A phenylalanine on one of the target's loops lies at the heart of this site, with methionines and a histidine to one side and arginines to the other. The target was a bacterial YtkA-like domain-containing protein, and the starting design was a 73-residue minibinder that met it with two helices. Every structure and binding outcome here was computed, and none was measured.

Target sequence: MKALLMGMLLLGATPSAAPDAGSDAGQVSVATTVGTVASASGRLRVEVLSSMTPLRRGVQVFQVRVTDAASGKPVPGVVLSVQPWMPAMGHGISEVPRVTAREPGTFEVSDADLFMPGVWELRLTLKGAVEDSATVTLKLGR

Starting design: SWEERMENAIEIERLEREIERLMQEIWRLEARLRELEAAGEGGEEIARIKRQIRRLKAEFRDADRELEEAEAQ

Predicted starting complex, target first:
Amino acid sequence: MKALLMGMLLLGATPSAAPDAGSDAGQVSVATTVGTVASASGRLRVEVLSSMTPLRRGVQVFQVRVTDAASGKPVPGVVLSVQPWMPAMGHGISEVPRVTAREPGTFEVSDADLFMPGVWELRLTLKGAVEDSATVTLKLGR
Amino acid sequence: SWEERMENAIEIERLEREIERLMQEIWRLEARLRELEAAGEGGEEIARIKRQIRRLKAEFRDADRELEEAEAQ
């Protein structure tokens, strides 16, 4: 389980809207946005973050934030699934990443074994209060 | 010394070839799984292939760690 190291240092100032998880448990890691897309319907904004940048091949842990595109507010009541796909190879991987809900509209995606360098897609499916999809393109170094 | 650098370069090349071989084998097995799942066949074969992929991925991670160590020298 790789999730215990997510989060990064606070950048000071007010209890900032920074990636602080809402509980001060000591040190946190800073996650960097690695992709942001509109959902297929256009109703949602999907942001993918990683604390392991620049991205390189290997096992990844991502944070995924799902917000309403118009209001910018988190979208509660949604279940996320993720299928990594490598377009150059024409298929995905058989081991589906583990998705853990953290806060309304926020998920941790772990055990995402993007083991080859190159262009990958995270193919996201959303179910529940909203049904939608999104594809986030990532470029992984060697 | 130059001898140590040459031996390290040989080890890096060996590890890179090993990693490439493992990547190719893992993708071959992934493609075979997709075929079996699409056909709705071979539950026992699917389980065996999934175990093989896990073993190969463990070997891949070990080789990758060794390569990182060698490149850091």

At the start, the binder's first helix set W27 among the target's M86, M89, H91, I93, F115, M116 and W120, flanked by M23, I26 and E30. Its second helix brought K57 and F60 against the target's F115, and D64 to the target's R56 and R57. A script chose the edits, applying each round to the working design, the best one so far.

In the E30S+R34D variant of round 1, the binder's predicted hold on the target was weaker. The binder's E30 had hydrogen-bonded to the target's S94, including its backbone, while R34 had bonded to and rested on the target's H91. Shortening both may have left these partners out of reach, but the variant had no reliable pose to show it.

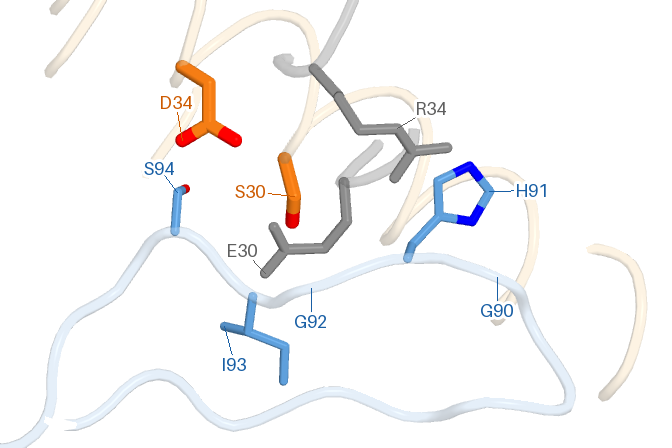
E30S+R34D near the target's H91, I93 and S94, with old side chains in gray, new ones in orange and target residues in blue. These views use one predicted model apiece and draw its polar contacts as dashes; the text counts only contacts that most of the models share.

With D64E in round 2, predicted binding held steady. The binder's aspartate had formed salt bridges with the target's R56 and R57. The longer glutamate paired only with R57 but also lay against it, apparently an even trade.

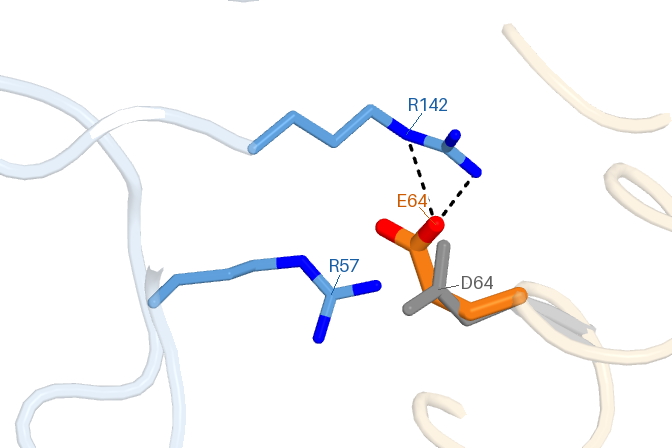
D64E beside the target's R57 and R142, with the old binder laid onto the new pose.

Against the working design, round 3's E30D variant tied on predicted affinity. Aspartate kept the hydrogen bonds to the target's S94 and leaned on H91 instead of I93 and S94, amid small gains and losses elsewhere. A shorter carboxylate seemed able to do the same job.

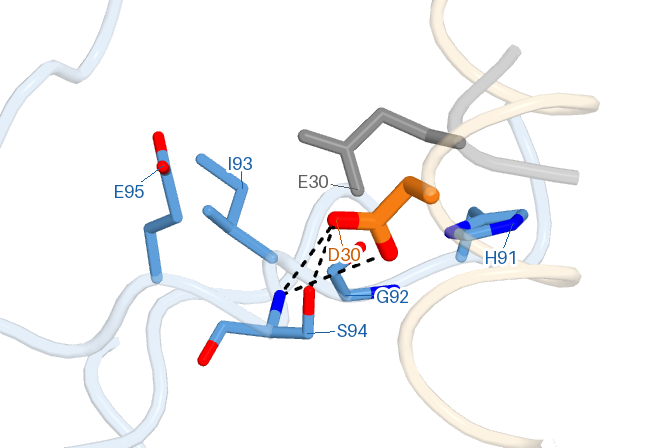
E30D beside the target's H91, I93 and S94.

My reading of round 4 was that I19Y+D64Q left predicted binding about unchanged. The binder's tyrosine only grazed the target's M116 and P117, much as isoleucine had grazed R57. Glutamine gave up the salt bridges at 64 but rested on the target's R57 and hydrogen-bonded to the F115 backbone, hinting that this position could manage without a charge.

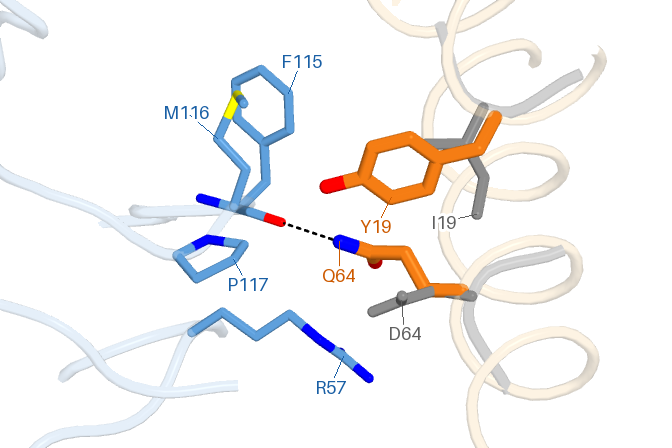
I19Y+D64Q near the target's R57, F115, M116 and P117, with the old binder laid onto the new pose.

Per the model, round 5's E30Q+E68D probably lowered affinity for the target. The binder's E68 had made no consistent contact, so suspicion fell on the loss of E30's charge beside the target's S94. With two edits and no dependable pose, that remained an inference.

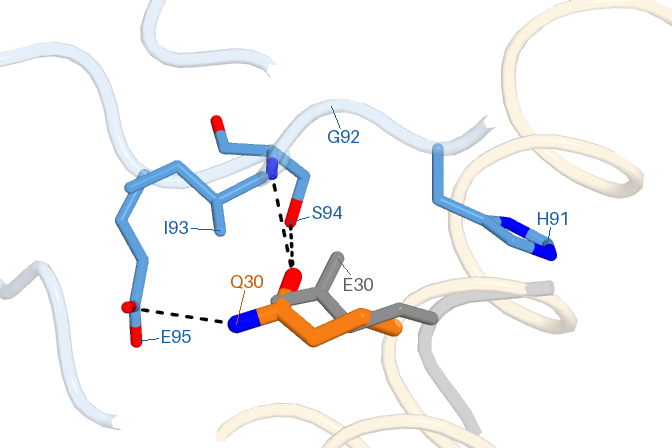
E30Q near the target's H91, I93 and S94.

Round 6 tried L33E+R34D, and the modelled hold was weaker. The binder's L33 had only brushed the target's S94, while R34 had engaged H91. The new acids crowded negative charge near the binder's E30, which may have been unfavorable, though the complex was too uncertain to read.

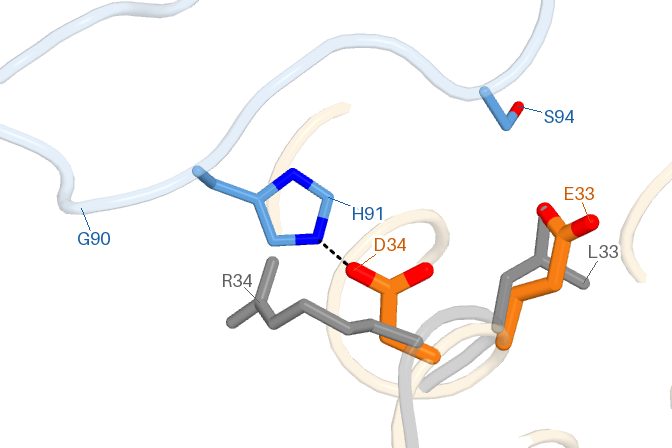
L33E+R34D near the target's G90, H91 and S94.

With L33A+I53Y in round 7, predicted binding weakened. Both original binder residues had sat at the fringe of the target's S94. Such light contacts did not explain the loss, and no trustworthy pose emerged.

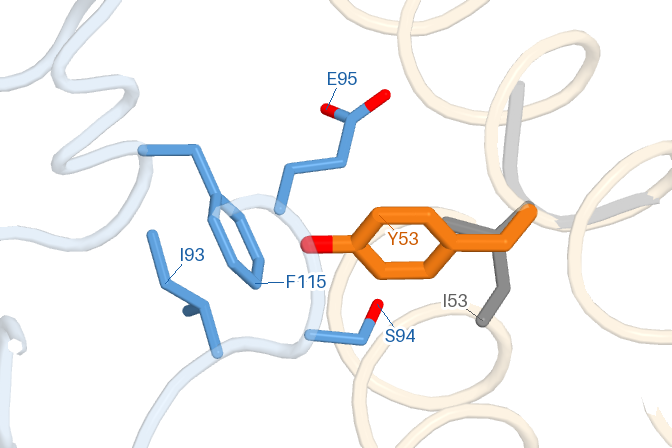
I53Y near the target's S94, E95 and F115, with the variant laid onto the earlier pose.

Round 8's I53H+K57N variant lost heavily on predicted affinity. Lysine had suited the binder's position 57, with a carbon chain to lay on the target's F115 and a positive tip for E95 and D113. Short, neutral asparagine could hardly do both. Still, the pose was unresolved, and the histidine near the target's S94 may have shared the blame.

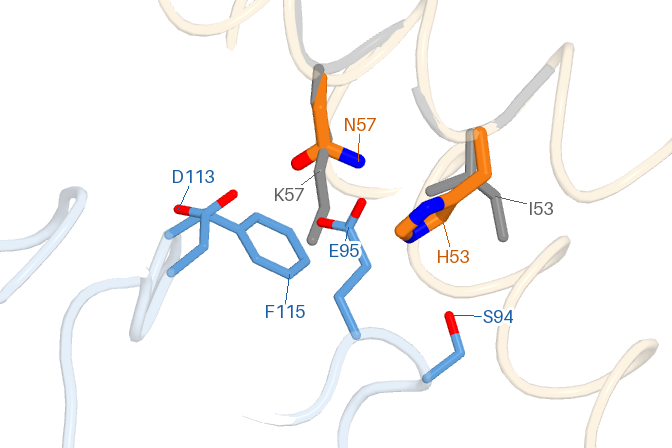
I53H+K57N near the target's S94, E95, D113 and F115, with the variant laid onto the earlier pose.

In round 9, the prediction suggested that W27V+K57H weakened binding. Valine was far too small to span the target surface that tryptophan had covered, from M86 and H91 to F115 and W120, and histidine lacked lysine's reach and dependable charge. Either could have accounted for the failure to find a convincing pose.

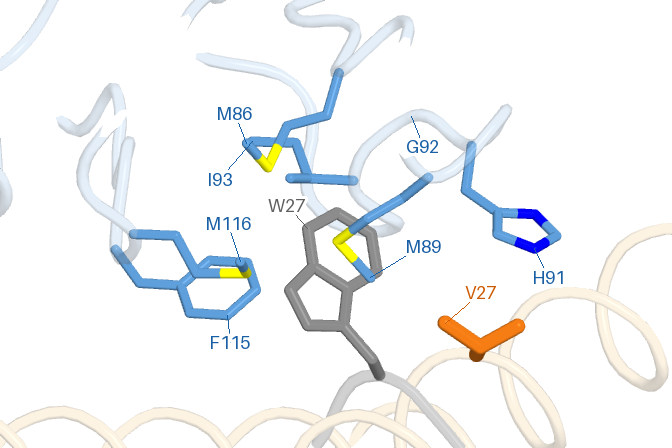
W27V near the target's M86, M89, H91, I93, F115 and M116.

Per the model, round 10's K50R+D64M probably boosted affinity. Neither residue at the binder's position 50 held a lasting contact, but methionine replaced the salt bridges at 64 with packing against the target's R57, P117 and R142. The pose shifted: the binder's F60 reached the target's M116, while its E68 and E71 paired with R57 and R142, respectively. A flexible nonpolar chain plausibly suited the proline and arginine stems, leaving their charged tips to acids farther along the helix. Both edits entered the working design.

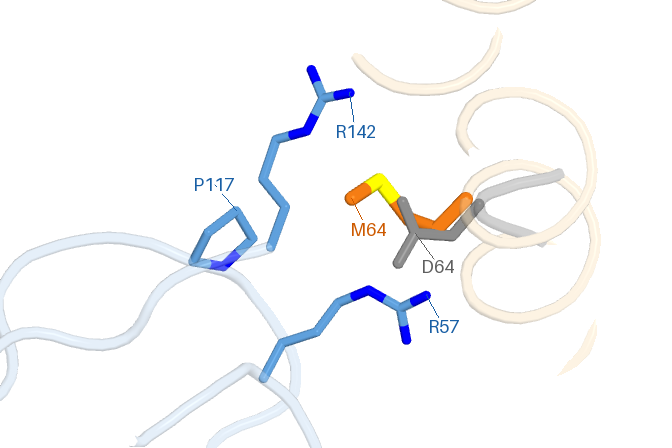
D64M among the target's R57, P117 and R142, with the old binder laid onto the new pose.

In round 11's Q24V+R34D variant, the predicted hold was stronger. The contacts did not say why. Valine just skimmed the target's M1, where glutamine had made no regular contact, and aspartate lost arginine's hydrogen bond to the target's H91. R34D had appeared in two losing pairs, so its effect seemed to depend on its partner edit or on the shifted pose. Both edits were carried forward.

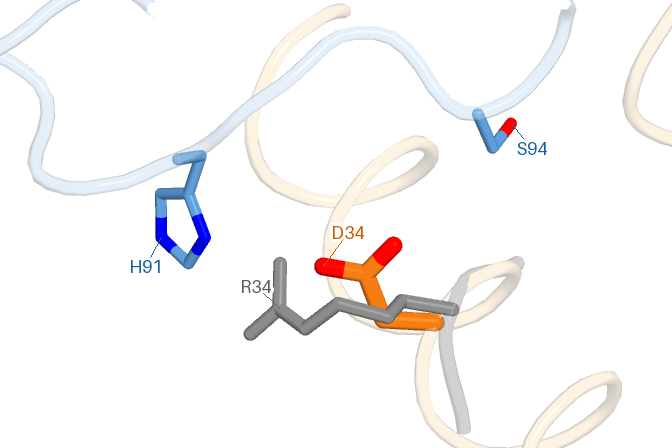
R34D near the target's H91 and S94, with the old binder laid onto the new pose.

With A31R in round 12, predicted binding improved. Alanine had scarcely reached the target's H91, whereas the long arginine lay against it. Nearby, the binder's M23, W27 and E30 gained packing on the target's M89, G92 and S94, respectively, although a salt bridge from the binder's R54 to E95 disappeared. Covering the histidine may have seated the first helix more snugly, and A31R joined the working design.

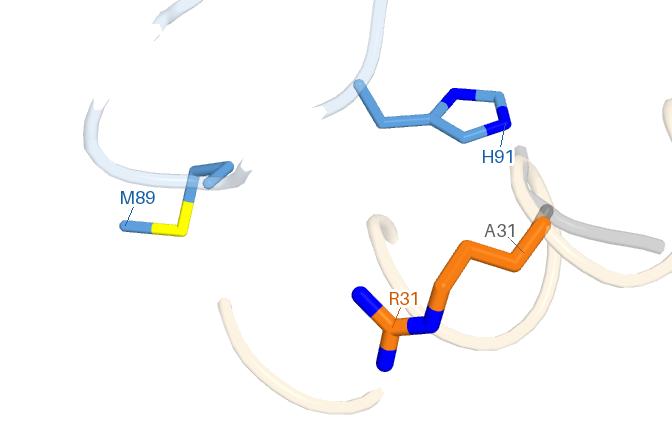
A31R beside the target's M89 and H91.

Against that design, round 13's M23A+E30Q variant lost on predicted affinity. Alanine gave up methionine's packing on the target's M89 and M116. Glutamine kept the hydrogen bonds to the target's S94 but no longer pressed against I93 and S94. Both edits thinned the interface, and either might have mattered.

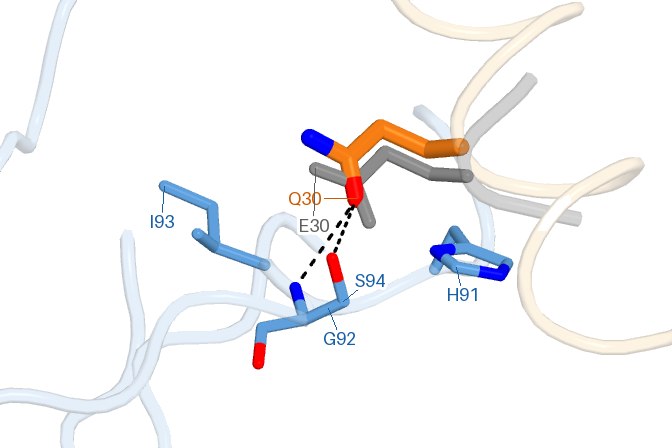
E30Q beside the target's H91, I93 and S94.

I read round 14's prediction as W27F+R61A weakening binding. Phenylalanine retained most of tryptophan's partners but missed the target's G92 and W120, suggesting that the larger ring system fit better. The binder's R61 had only skirted the target's R57 and D113, though its removal could also have contributed.

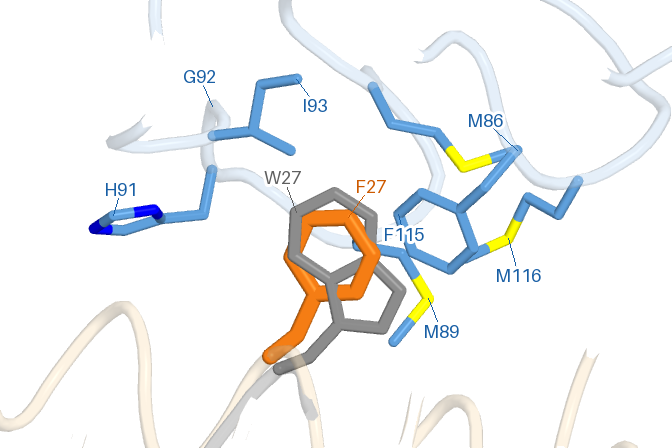
W27F among the target's M86, M89, H91, G92, I93, F115 and M116.

Per the model, round 15's E30Q+R61A probably lowered affinity. Glutamine again bonded to the target's S94 without glutamate's packing, alanine lost the faint touch on D113, and the binder's W27 slipped off the target's G92. Every variant replacing the acid at 30 with a neutral residue had fared worse, consistent with a carboxylate being the better hydrogen-bond acceptor, although none tested that alone.

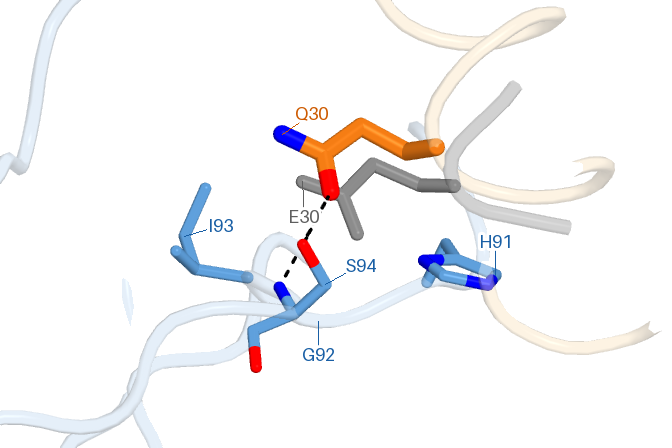
E30Q near the target's H91, G92, I93 and S94.

In round 16's R51D variant, the predicted hold was essentially unchanged. Neither side chain at this second-helix position engaged the target consistently, which probably explained why reversing the charge mattered so little.

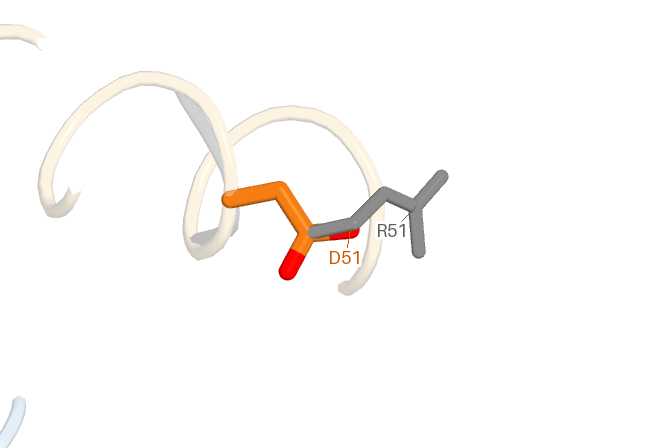
R51D, with no target residue close enough to be drawn.

With E71W in round 17, predicted binding weakened sharply, and no credible pose remained. The binder's E71 had formed a salt bridge with the target's R142. Bulky, uncharged tryptophan could not supply that pairing and may also have got in the way.

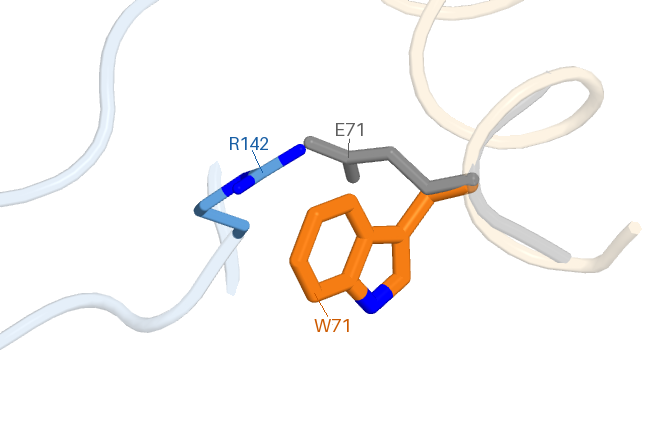
E71W near the target's R142, with the variant laid onto the earlier pose.

Against the working design, round 18's E68A+E71D variant lost badly on predicted affinity. Alanine removed the binder acid that had paired with the target's R56 and R57, while aspartate shortened the one reaching R142. The pose was again uncertain, but the result suggested that these arginines needed well-placed negative charges.

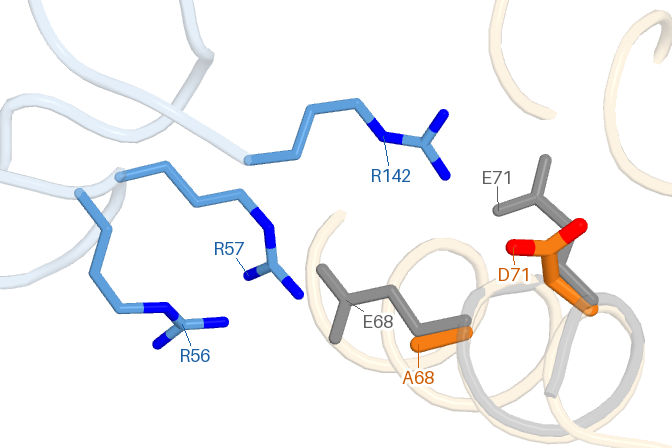
E68A+E71D near the target's R56, R57 and R142, with the variant laid onto the earlier pose.

The best design overall was the one from round 12, carrying Q24V+A31R+R34D+K50R+D64M. It was predicted to bind far better than the starting design, with a confidently modelled interface.

Final design: SWEERMENAIEIERLEREIERLMVEIWRLERRLDELEAAGEGGEEIARIRRQIRRLKAEFRDAMRELEEAEAQ

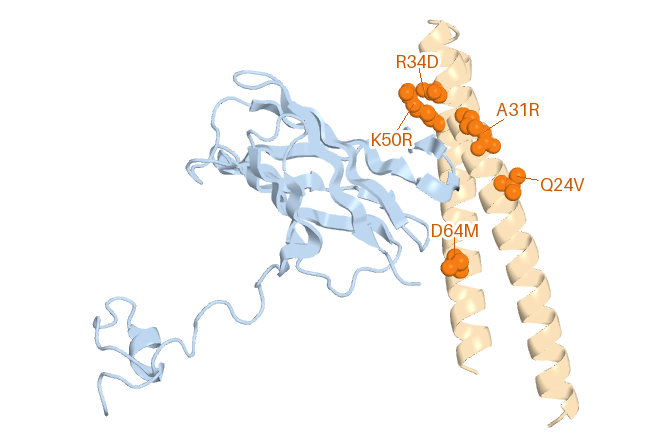
The final complex, with the target in pale blue, the binder in pale orange and side chains that differ from the start as orange spheres.

For this target, the predictions favored a nonpolar center with polar partners at either end. The binder's W27 filled the patch around the target's M86, M89, H91 and F115, supported by M23, I26 and F60, with the long stem of K57 also lying on F115. On one side, the predictions favored an acid at binder position 30 for the target's S94 and an arginine at 31 to cover H91. On the other, they favored methionine at binder position 64 against the target's R57 and P117, followed by glutamates at 68 and 71 for R56, R57 and R142.

The changes to avoid were smaller side chains at binder positions 23, 27 and 57, a neutral residue at 30, and disruption of the glutamates at 68 and 71 in the final pose. Most of those warnings came from paired edits. The clearest single-edit predictions favored reaching the target's H91 with arginine and keeping glutamate, rather than tryptophan, opposite its R142.